# An antibody Fv against a Streptomyces NfeD-like domain

The starting design was an antibody Fv modelled with loops from both chains resting on the strands and loops of an NfeD-like C-terminal domain-containing protein from Streptomyces.

Target sequence: MTRGMAEWAHGRTGRTVTWPAPDAYVLVDGVLLRMVPEPPGLPPGTPVIVRHDRARRLPVAQEDTGAAAG

Starting design: VH: EVQLVQSGAEVKKPGASVKVSCKASGYTLSDYFMHWVRQAPGQGLEWIGYIHPLIDLITYRRKFQGRVTMTADTSTSTVYMELSSLRSEDTAVYYCARDADPSISLEYWGQGTLVTVSS VL: DVQVTQSPSSLSASVGDRVTITCRSSQSTDEYFLYQGLSWYLHKPGKAPQLLIYEVSNRASGVPDRFSGSGSGTDFTLTISSLQPEDFATYYCQQLFGYTVTFGQGTKVEIK

Folding the sequences together gives this model.
């Protein structure tokens, strides 16, 4: 009965909470999810936007630099 | 080298509170989860909750909600767990534990603090 | 609430035996989140627990290669390929679901 967490998380904002090696946990609306950081090596506390990487079938935490959100 | 050193054993009466400390060294305290786990005599491991100081995230197992408070003092690299309204069934060894890179597995453990609640 | 159940609760074995312990979660995960935090620990009386396996199948630093983890979905397994005298202990699985952590009830491995 559970929808895929990748579909739920896609497009949401989050914040990294662990040091990656190479993946990190990300807090997304109160849920901890493991994701691939982009770029690699994002430190804990980094704002991210979640994206589904269809080629790798993995959730990606893309660093949110704030440029688009202004 | 990561080390977690806990405060000494405590003997308490029912209804009292206990505050256990966990001093961390060898890493930046605020960057990681610190968990608290206990084991009562003859029982398995029981997760109590965690604190992540950098993101100010604190989560308690529902059973302990309202009786437990976790705090961190980053200037002394110390995490505290306070358990109030103590009962005899709270007698246990209490452990602090830090998560592993890159997971939320408990790689580093304190030595444990025995809390005895007896009348 | 998510429940994590280990099987068996206890077992007796001899040095050299292959030991298999299972951990079953009440909630499955899809393959995109296969890495959600299932871990295995060893615990001996008077000592702190020791992490053996994290993220289903990764051995923690210093853990001998006779320990292996596998599984997916709801079913996970710790295997000890050739039991050694120091392996008599209680074993726990641990899983993260969402924002909370759950330990299995434990499996005591005793000398036969």
């Amino acid at each position: 009965m559970t929808r895929g967490m990748a579909e739920w998380a896609h497009g949401r904002t989050g914040r990294t909470v662990t040091w990656p090696a190479p993946d990190a946990y990300v807090l997304v609306d109160g849920v901890l999810l493991r994701m691939v950081p982009e770029p690699p090596g994002l430190p804990p506390g980094t704002p991210v936007i979640v994206r589904h990487d269809r080629a790798r079938r993995l959730p990606v935490a893309q660093e949110d630099t704030g440029a688009a959100a202004g | 080298e990561v080390q977690l050193v806990q405060s000494g054993a405590e003997v308490k009466k029912p209804g009292a509170s206990v505050k256990v400390s966990c001093k961390a060294s060898g890493y930046t305290l605020s960057d990681y989860f610190m968990h608290w786990v206990r084991q009562a005599p003859g029982q398995g491991l029981e997760w109590i909750g965690y604190i992540h100081p950098l993101i100010d995230l604190i989560t308690y197992r529902r059973k302990f909600q309202g009786r437990v408070t976790m705090t961190a003092d980053t200037s002394t690299s110390t995490v505290y767990m306070e358990l109030s309204s103590l009962r005899s069934e709270d007698t246990a060894v209490y452990y602090c534990a830090r998560d592993a890179d890159p997971s939320i597995s408990l790689e580093y453990w304190g030595q444990g603090t025995l809390v005895t609640v007896s009348s | 609430d998510v429940q994590v159940t280990q099987s068996p609760s206890s077992l007796s074995a001899s040095v050299g035996d292959r030991v298999t312990i299972t951990c079953r979660s009440s909630q499955s995960t899809d393959e995109y989140f296969l890495y959600q935090g299932l871990s295995w620990y060893l615990h001996k009386p008077g000592k702190a627990p020791q992490l053996l396996i994290y993220e289903v199948s990764n051995r923690a630093s210093g853990v001998p290669d006779r320990f292996s983890g596998s599984g997916s979905g709801t079913d996970f397994t710790l295997t000890i390929s050739s039991l050694q005298p120091e392996d008599f202990a209680t074993y726990y699985c641990q899983q993260l679901f969402g924002y909370t952590v759950t330990f299995g009830q434990g499996t005591k491995v005793e000398i036969k």

All structures and effects described here came from computation, not from experiment. Binder residues carry H: for the heavy chain or L: for the light, and target residues have no prefix. Numbering is sequential along each chain.

On the heavy side, H:Asp31 and H:Tyr32 lay against target Trp19, while H:Phe33, H:His52 and H:Ile55 gathered around Val17. H:Ile104 and L:Leu96 met Tyr25. On the light side, L:Glu55 formed a salt bridge with Arg34, the backbone of L:Gly98 hydrogen-bonded to that of Leu32, and CDR-L1 reached the helical Met5.

Each step altered the working design, meaning the best variant up to that point.

## CDR-L1 and the first two heavy-chain loops

In step 1, bearing the L:Glu31 to Asp substitution, the binder was predicted to bind with about unchanged strength. Glutamate had no stable contact, whereas aspartate hydrogen-bonded to the Met5 backbone, and L:Tyr32 gained Pro59. These additions brought no clear benefit, and glutamate stayed.

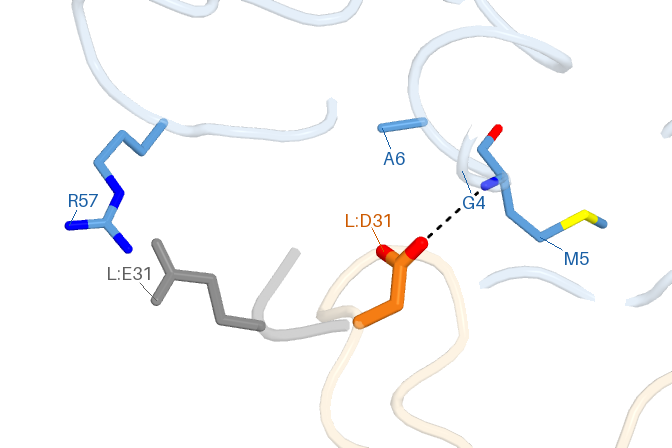
L:Glu31 to Asp near target Met5, Ala6 and Arg57, with the old side chain gray, the new one orange and target residues blue. Only one of the repeated predictions is pictured each time, with dashes for its possible hydrogen bonds; a bond that most other predictions lack is treated as absent in the text.

Step 2 changed H:Tyr32 to Val and L:Gly37 to Ile. Of the two designs, the better predicted binder was the working design. The tyrosine had rested on Trp19, and the glycine had grazed Tyr25. The variant could not be placed reliably, so a lost ring contact and crowding near Tyr25 remained only possible explanations.

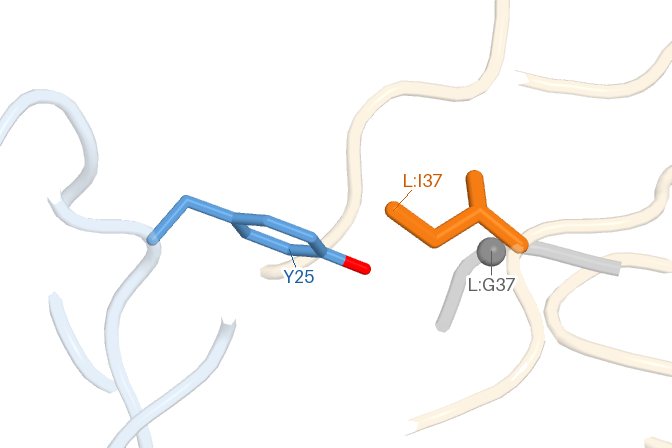
L:Gly37 to Ile beside target Tyr25.

In step 3, owing to H:Ile55 to Glu and H:Asp101 to Leu, the complex was predicted to weaken greatly. Isoleucine had covered Arg15 and Val17, while aspartate had only brushed Trp19. No dependable pose emerged. A charge beside nonpolar Val17 may have been costly, but the two substitutions were not separated.

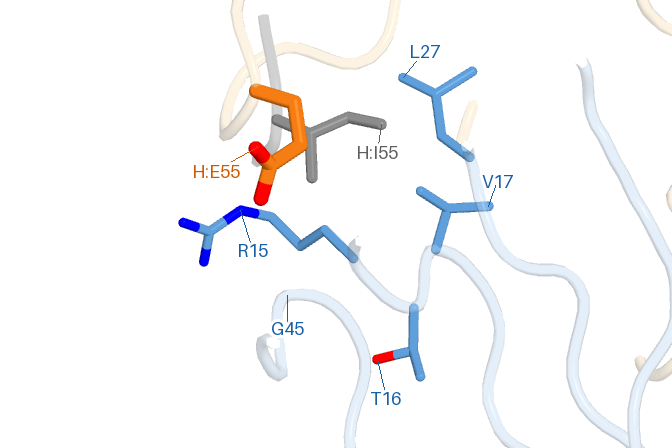
H:Ile55 to Glu among target Arg15, Val17 and Leu27.

With H:Tyr50 changed to Asn and L:Phe33 to Leu in step 4, the binder was expected to bind less strongly. The tyrosine had touched Leu32, and the phenylalanine had nestled among target Met5, Ala6, Leu33 and Pro59. Removing both rings plausibly cost nonpolar contact, though the variant's placement was uncertain. The starting design remained the working design.

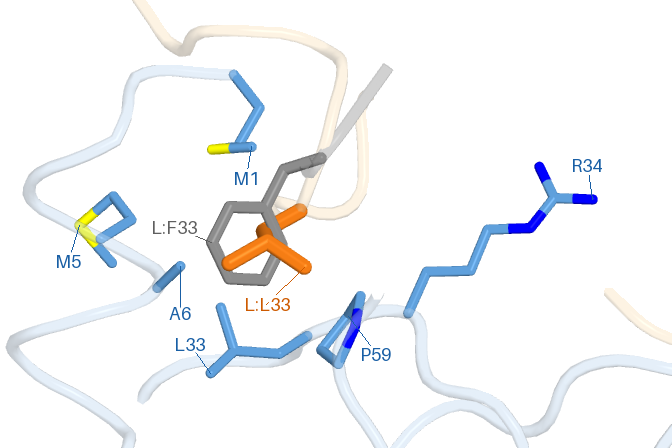
L:Phe33 to Leu among target Met5, Ala6, Leu33 and Pro59.

## CDR-L3 and CDR-H3

In step 5, of the working design and the L:Tyr99 to Ile variant, the better predicted binder was the variant. Tyrosine had only skimmed Gly30 and Leu32. Isoleucine settled against both and against Val31, which L:Tyr32 now also reached. A compact, branched side chain apparently fitted this nonpolar stretch better, and it was kept.

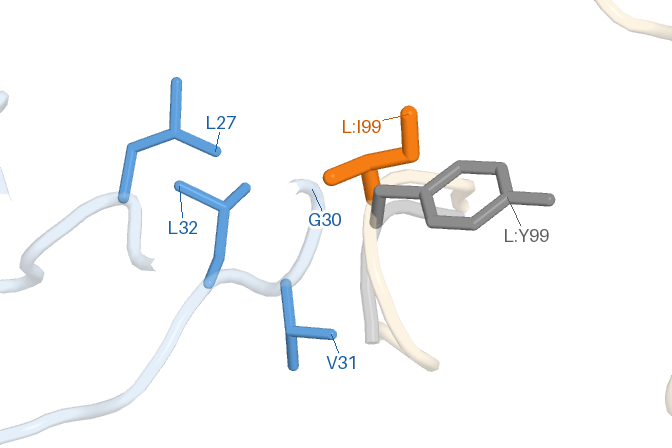
L:Tyr99 to Ile beside target Gly30, Val31 and Leu32.

Step 6 changed H:Asp99 to Ser, H:Asp101 to Gly and H:Pro102 to Asn. Owing to these, the modelled complex strengthened, and all three were carried forward. The aspartates had made marginal contact with Thr18 and Trp19, respectively. Serine found no steady partner, but glycine formed a backbone-to-backbone hydrogen bond with Trp19. Asparagine kept proline's contact with Ala21 and added a backbone hydrogen bond to Arg34.

Elsewhere, L:Tyr32 exchanged Val31 for target Ala6 and His52, H:Asp31 left Pro44, and H:Ile104 left Tyr25. Glycine's flexibility may have let the loop approach Trp19, but no single substitution could be credited.

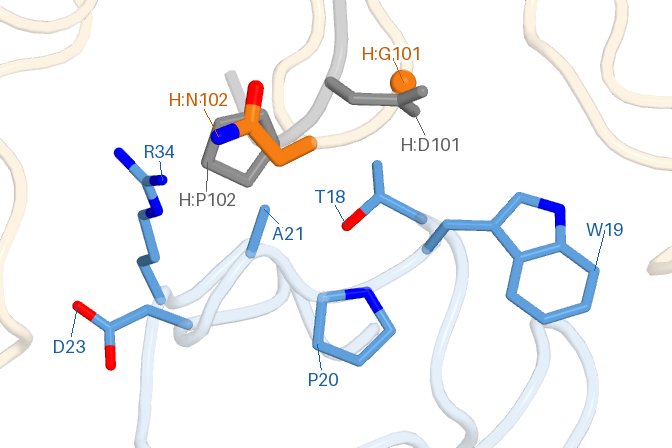
H:Pro102 to Asn and H:Asp101 to Gly near target Trp19, Ala21 and Arg34.

Bearing H:Asn102 to Pro and L:Gly98 to Phe in step 7, the binder was predicted to bind more strongly, and both were retained. The restored proline still touched Ala21 but, having no backbone NH, plausibly could not keep the bond to Arg34, which disappeared. Phenylalanine preserved the backbone bond to Leu32 and added contact with Met5 and Val31. Either a stiffer loop or more buried surface could have helped.

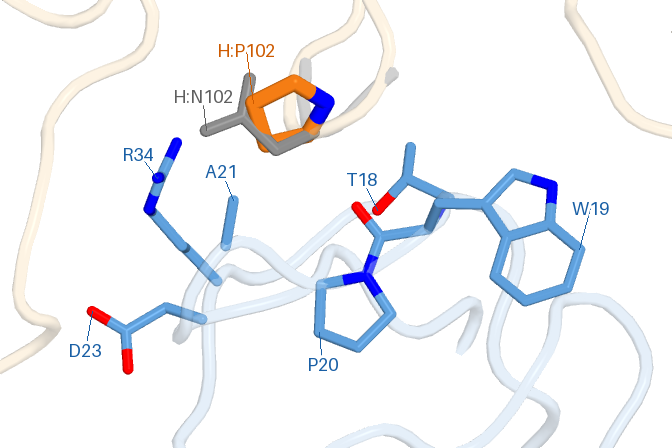
H:Asn102 to Pro near target Pro20, Ala21 and Arg34.

## Around target Val17, Val31 and Leu32

Step 8 changed H:Phe33 to Trp and L:Phe98 to Leu. Of the two designs, the working design was by far the better predicted binder. H:Phe33 had spanned Val17 and Leu32, and L:Phe98 had lain on Met5 and Val31. Without a trustworthy pose, the new contacts could not be read.

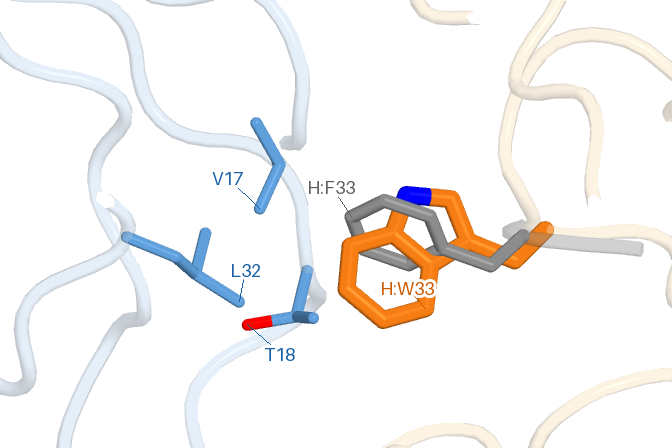
H:Phe33 to Trp beside target Val17, Thr18 and Leu32.

In step 9, with L:Phe98 to Leu alone, the modelled complex stayed about as strong as before, and phenylalanine remained. Leucine lost Met5 but held Val31 and the backbone bond to Leu32, while L:Leu34 gained a backbone hydrogen bond to Arg34. This tolerance pointed to tryptophan as the trouble in step 8, probably because its larger ring did not fit.

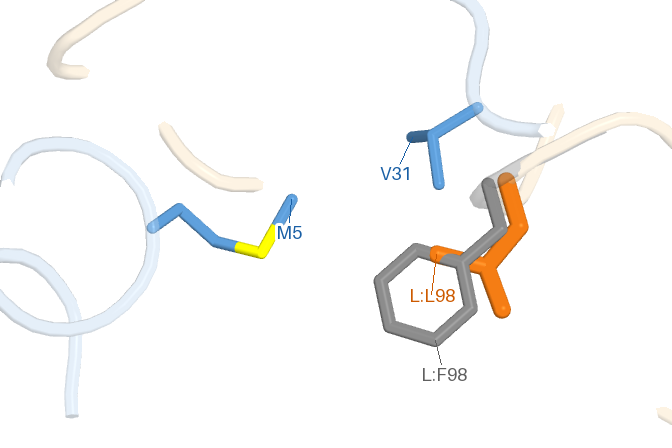
L:Phe98 to Leu beside target Met5 and Val31.

## The Trp19 loop and the Met5 helix

Bearing H:Tyr32 to Ile in step 10, the binder was predicted to bind far less strongly. Isoleucine failed to replace the ring's contact with Trp19. H:Gly101 also lost its bond to Trp19, and L:Glu55 let go of Tyr25, losses that new contacts with Pro20 and Pro44 did not offset. As in step 2, a branched aliphatic residue seemed a poor stand-in for the ring.

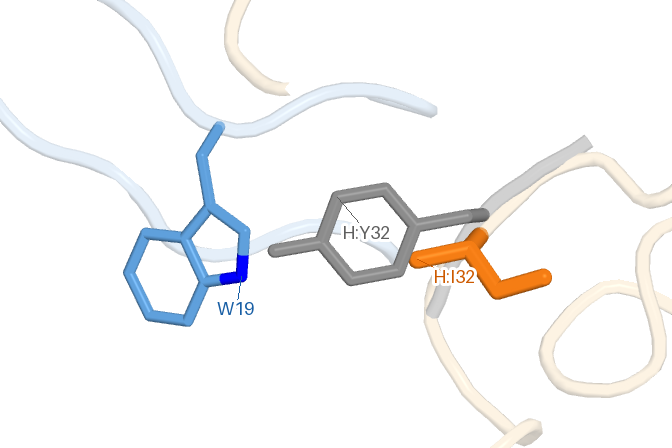
H:Tyr32 to Ile beside target Trp19.

Step 11 changed H:Tyr50 to Phe and L:Tyr32 to His. Neither design was clearly the better predicted binder, so the working design stood. Phenylalanine leaned on Leu32, which H:Tyr50 by then scarcely reached. Histidine gave up contact with target Ala6 and His52, including a hydrogen bond, and merely grazed Met5. The effects may have been small or may have cancelled.

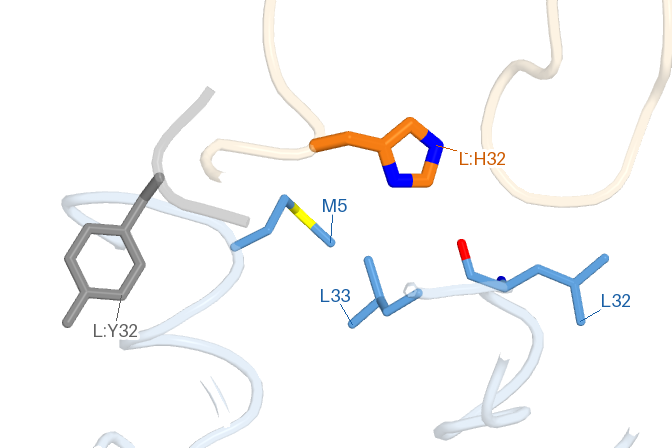
L:Tyr32 to His near target Met5, Leu32 and Leu33, with the old binder laid onto the new pose.

In step 12, owing to H:Ser99 to Asn and L:Tyr32 to Ala, the computed complex strengthened, and both entered the working design. Asparagine lightly touched Thr18 where serine had no stable partner, alanine abandoned target Ala6 and His52, and H:Asp31 regained Pro44. These contacts did not readily explain the gain.

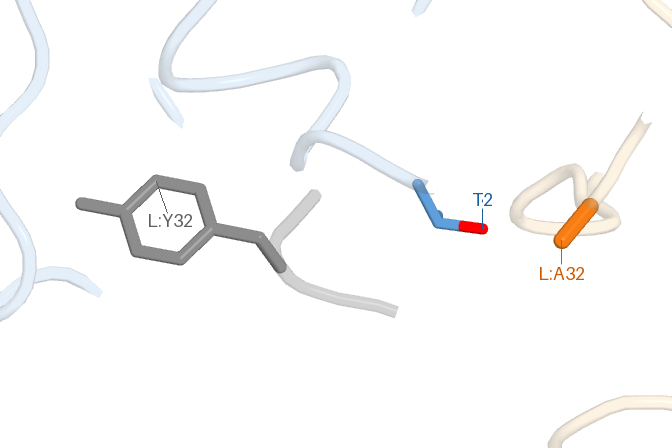
L:Tyr32 to Ala near target Thr2, with the old binder laid onto the new pose.

Carrying H:Asp31 to Glu and L:Leu34 to Phe in step 13, the binder was expected to bind about as strongly as before, and neither was adopted. Glutamate lost Pro44 but still lay against Trp19 and hydrogen-bonded to it. Phenylalanine met Met5 as leucine had. Preserving each side chain's character apparently sufficed.

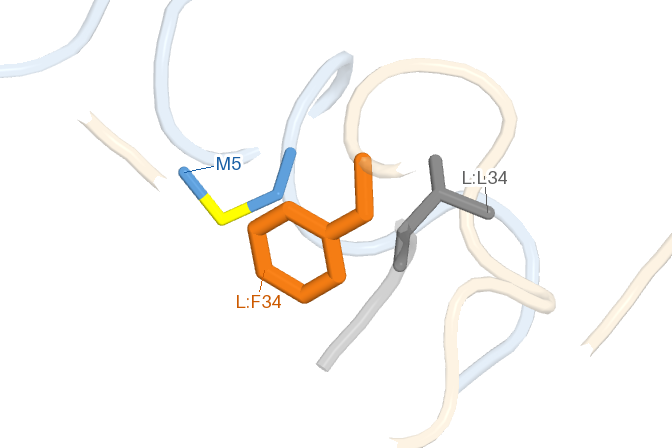
L:Leu34 to Phe beside target Met5.

## Heavy-chain contacts with Tyr25 and Trp19

Step 14 changed H:Leu57 to Val and H:Ile104 to Leu. Of the two designs, the much better predicted binder was the working design. Valine still reached Leu27, and leucine kept Tyr25 while adding Leu32. However, H:His52 no longer pressed on Val17, nor L:Glu55 and L:Leu96 on Tyr25. Small changes of shape seemed to have unsettled the neighbours, though which substitution did so was unresolved.

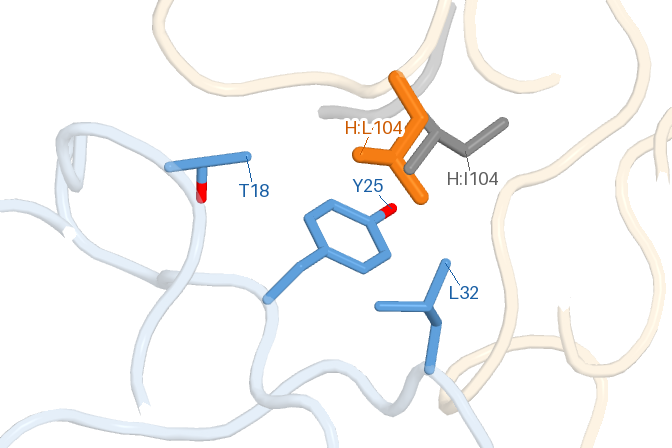
H:Ile104 to Leu among target Thr18, Tyr25 and Leu32.

In step 15, owing to H:Asp31 to Ser and H:Tyr32 to Asp, the complex was predicted to weaken sharply, and the pair was dropped. Serine lost the hydrogen bond to Trp19 and only brushed Val17, Trp19 and Pro44. The new aspartate found no lasting contact, and the bond from H:Gly101 to Trp19 vanished. As in step 10, a loosened hold on Trp19 was the likely cause.

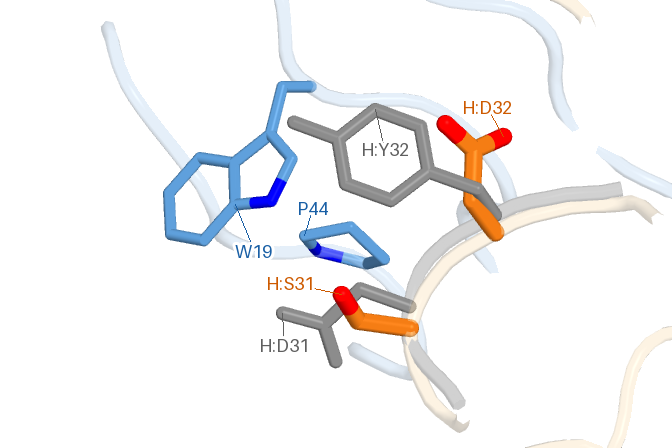
H:Asp31 to Ser and H:Tyr32 to Asp near target Trp19 and Pro44.

## The whole interface

The best design overall was that of step 12, which ranked far above the start and had a confidently predicted interface. It differed from the start by H:Asp99 to Asn, H:Asp101 to Gly, L:Tyr32 to Ala, L:Gly98 to Phe and L:Tyr99 to Ile.

Its sequence: VH: EVQLVQSGAEVKKPGASVKVSCKASGYTLSDYFMHWVRQAPGQGLEWIGYIHPLIDLITYRRKFQGRVTMTADTSTSTVYMELSSLRSEDTAVYYCARNAGPSISLEYWGQGTLVTVSS VL: DVQVTQSPSSLSASVGDRVTITCRSSQSTDEAFLYQGLSWYLHKPGKAPQLLIYEVSNRASGVPDRFSGSGSGTDFTLTISSLQPEDFATYYCQQLFFITVTFGQGTKVEIK

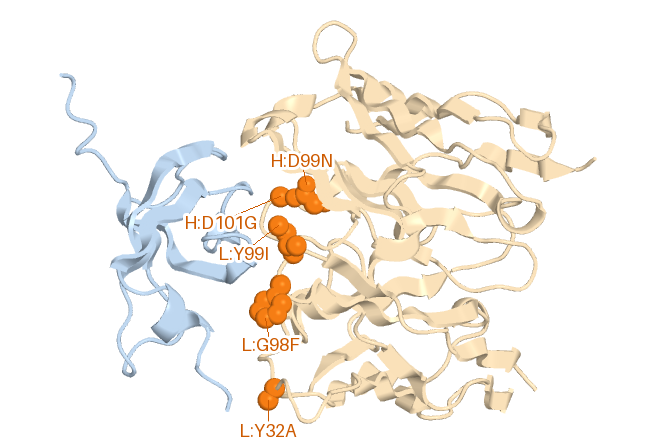
The whole final complex, with the target pale blue, the binder pale orange and side chains that differ from the start as orange spheres.

The predictions favored a binder that held Trp19 with an aromatic ring at H:32, an acidic hydrogen-bonding side chain at H:31 and the backbone of a glycine at H:101. Along Gly30 to Leu32, they favored isoleucine at L:99 and a nonpolar residue, phenylalanine or leucine, at L:98. The best design also kept H:Phe33, H:His52 and H:Ile55 around Val17, H:Leu57 on Leu27, H:Ile104 and L:Leu96 on Tyr25, and L:Glu55 paired with Arg34, although not all were varied. No large side chain was needed at L:32.

The clearest things to avoid were removing the ring at H:32 and, by inference, enlarging the one at H:33. Paired substitutions also cast suspicion on a charge at H:55, bulk at L:37 or H:101, losing the rings at H:50 and L:33, and reshaping H:57 and H:104. Overall, the predictions favored a firm hold on Trp19 and closely fitted nonpolar side chains across the target's strands.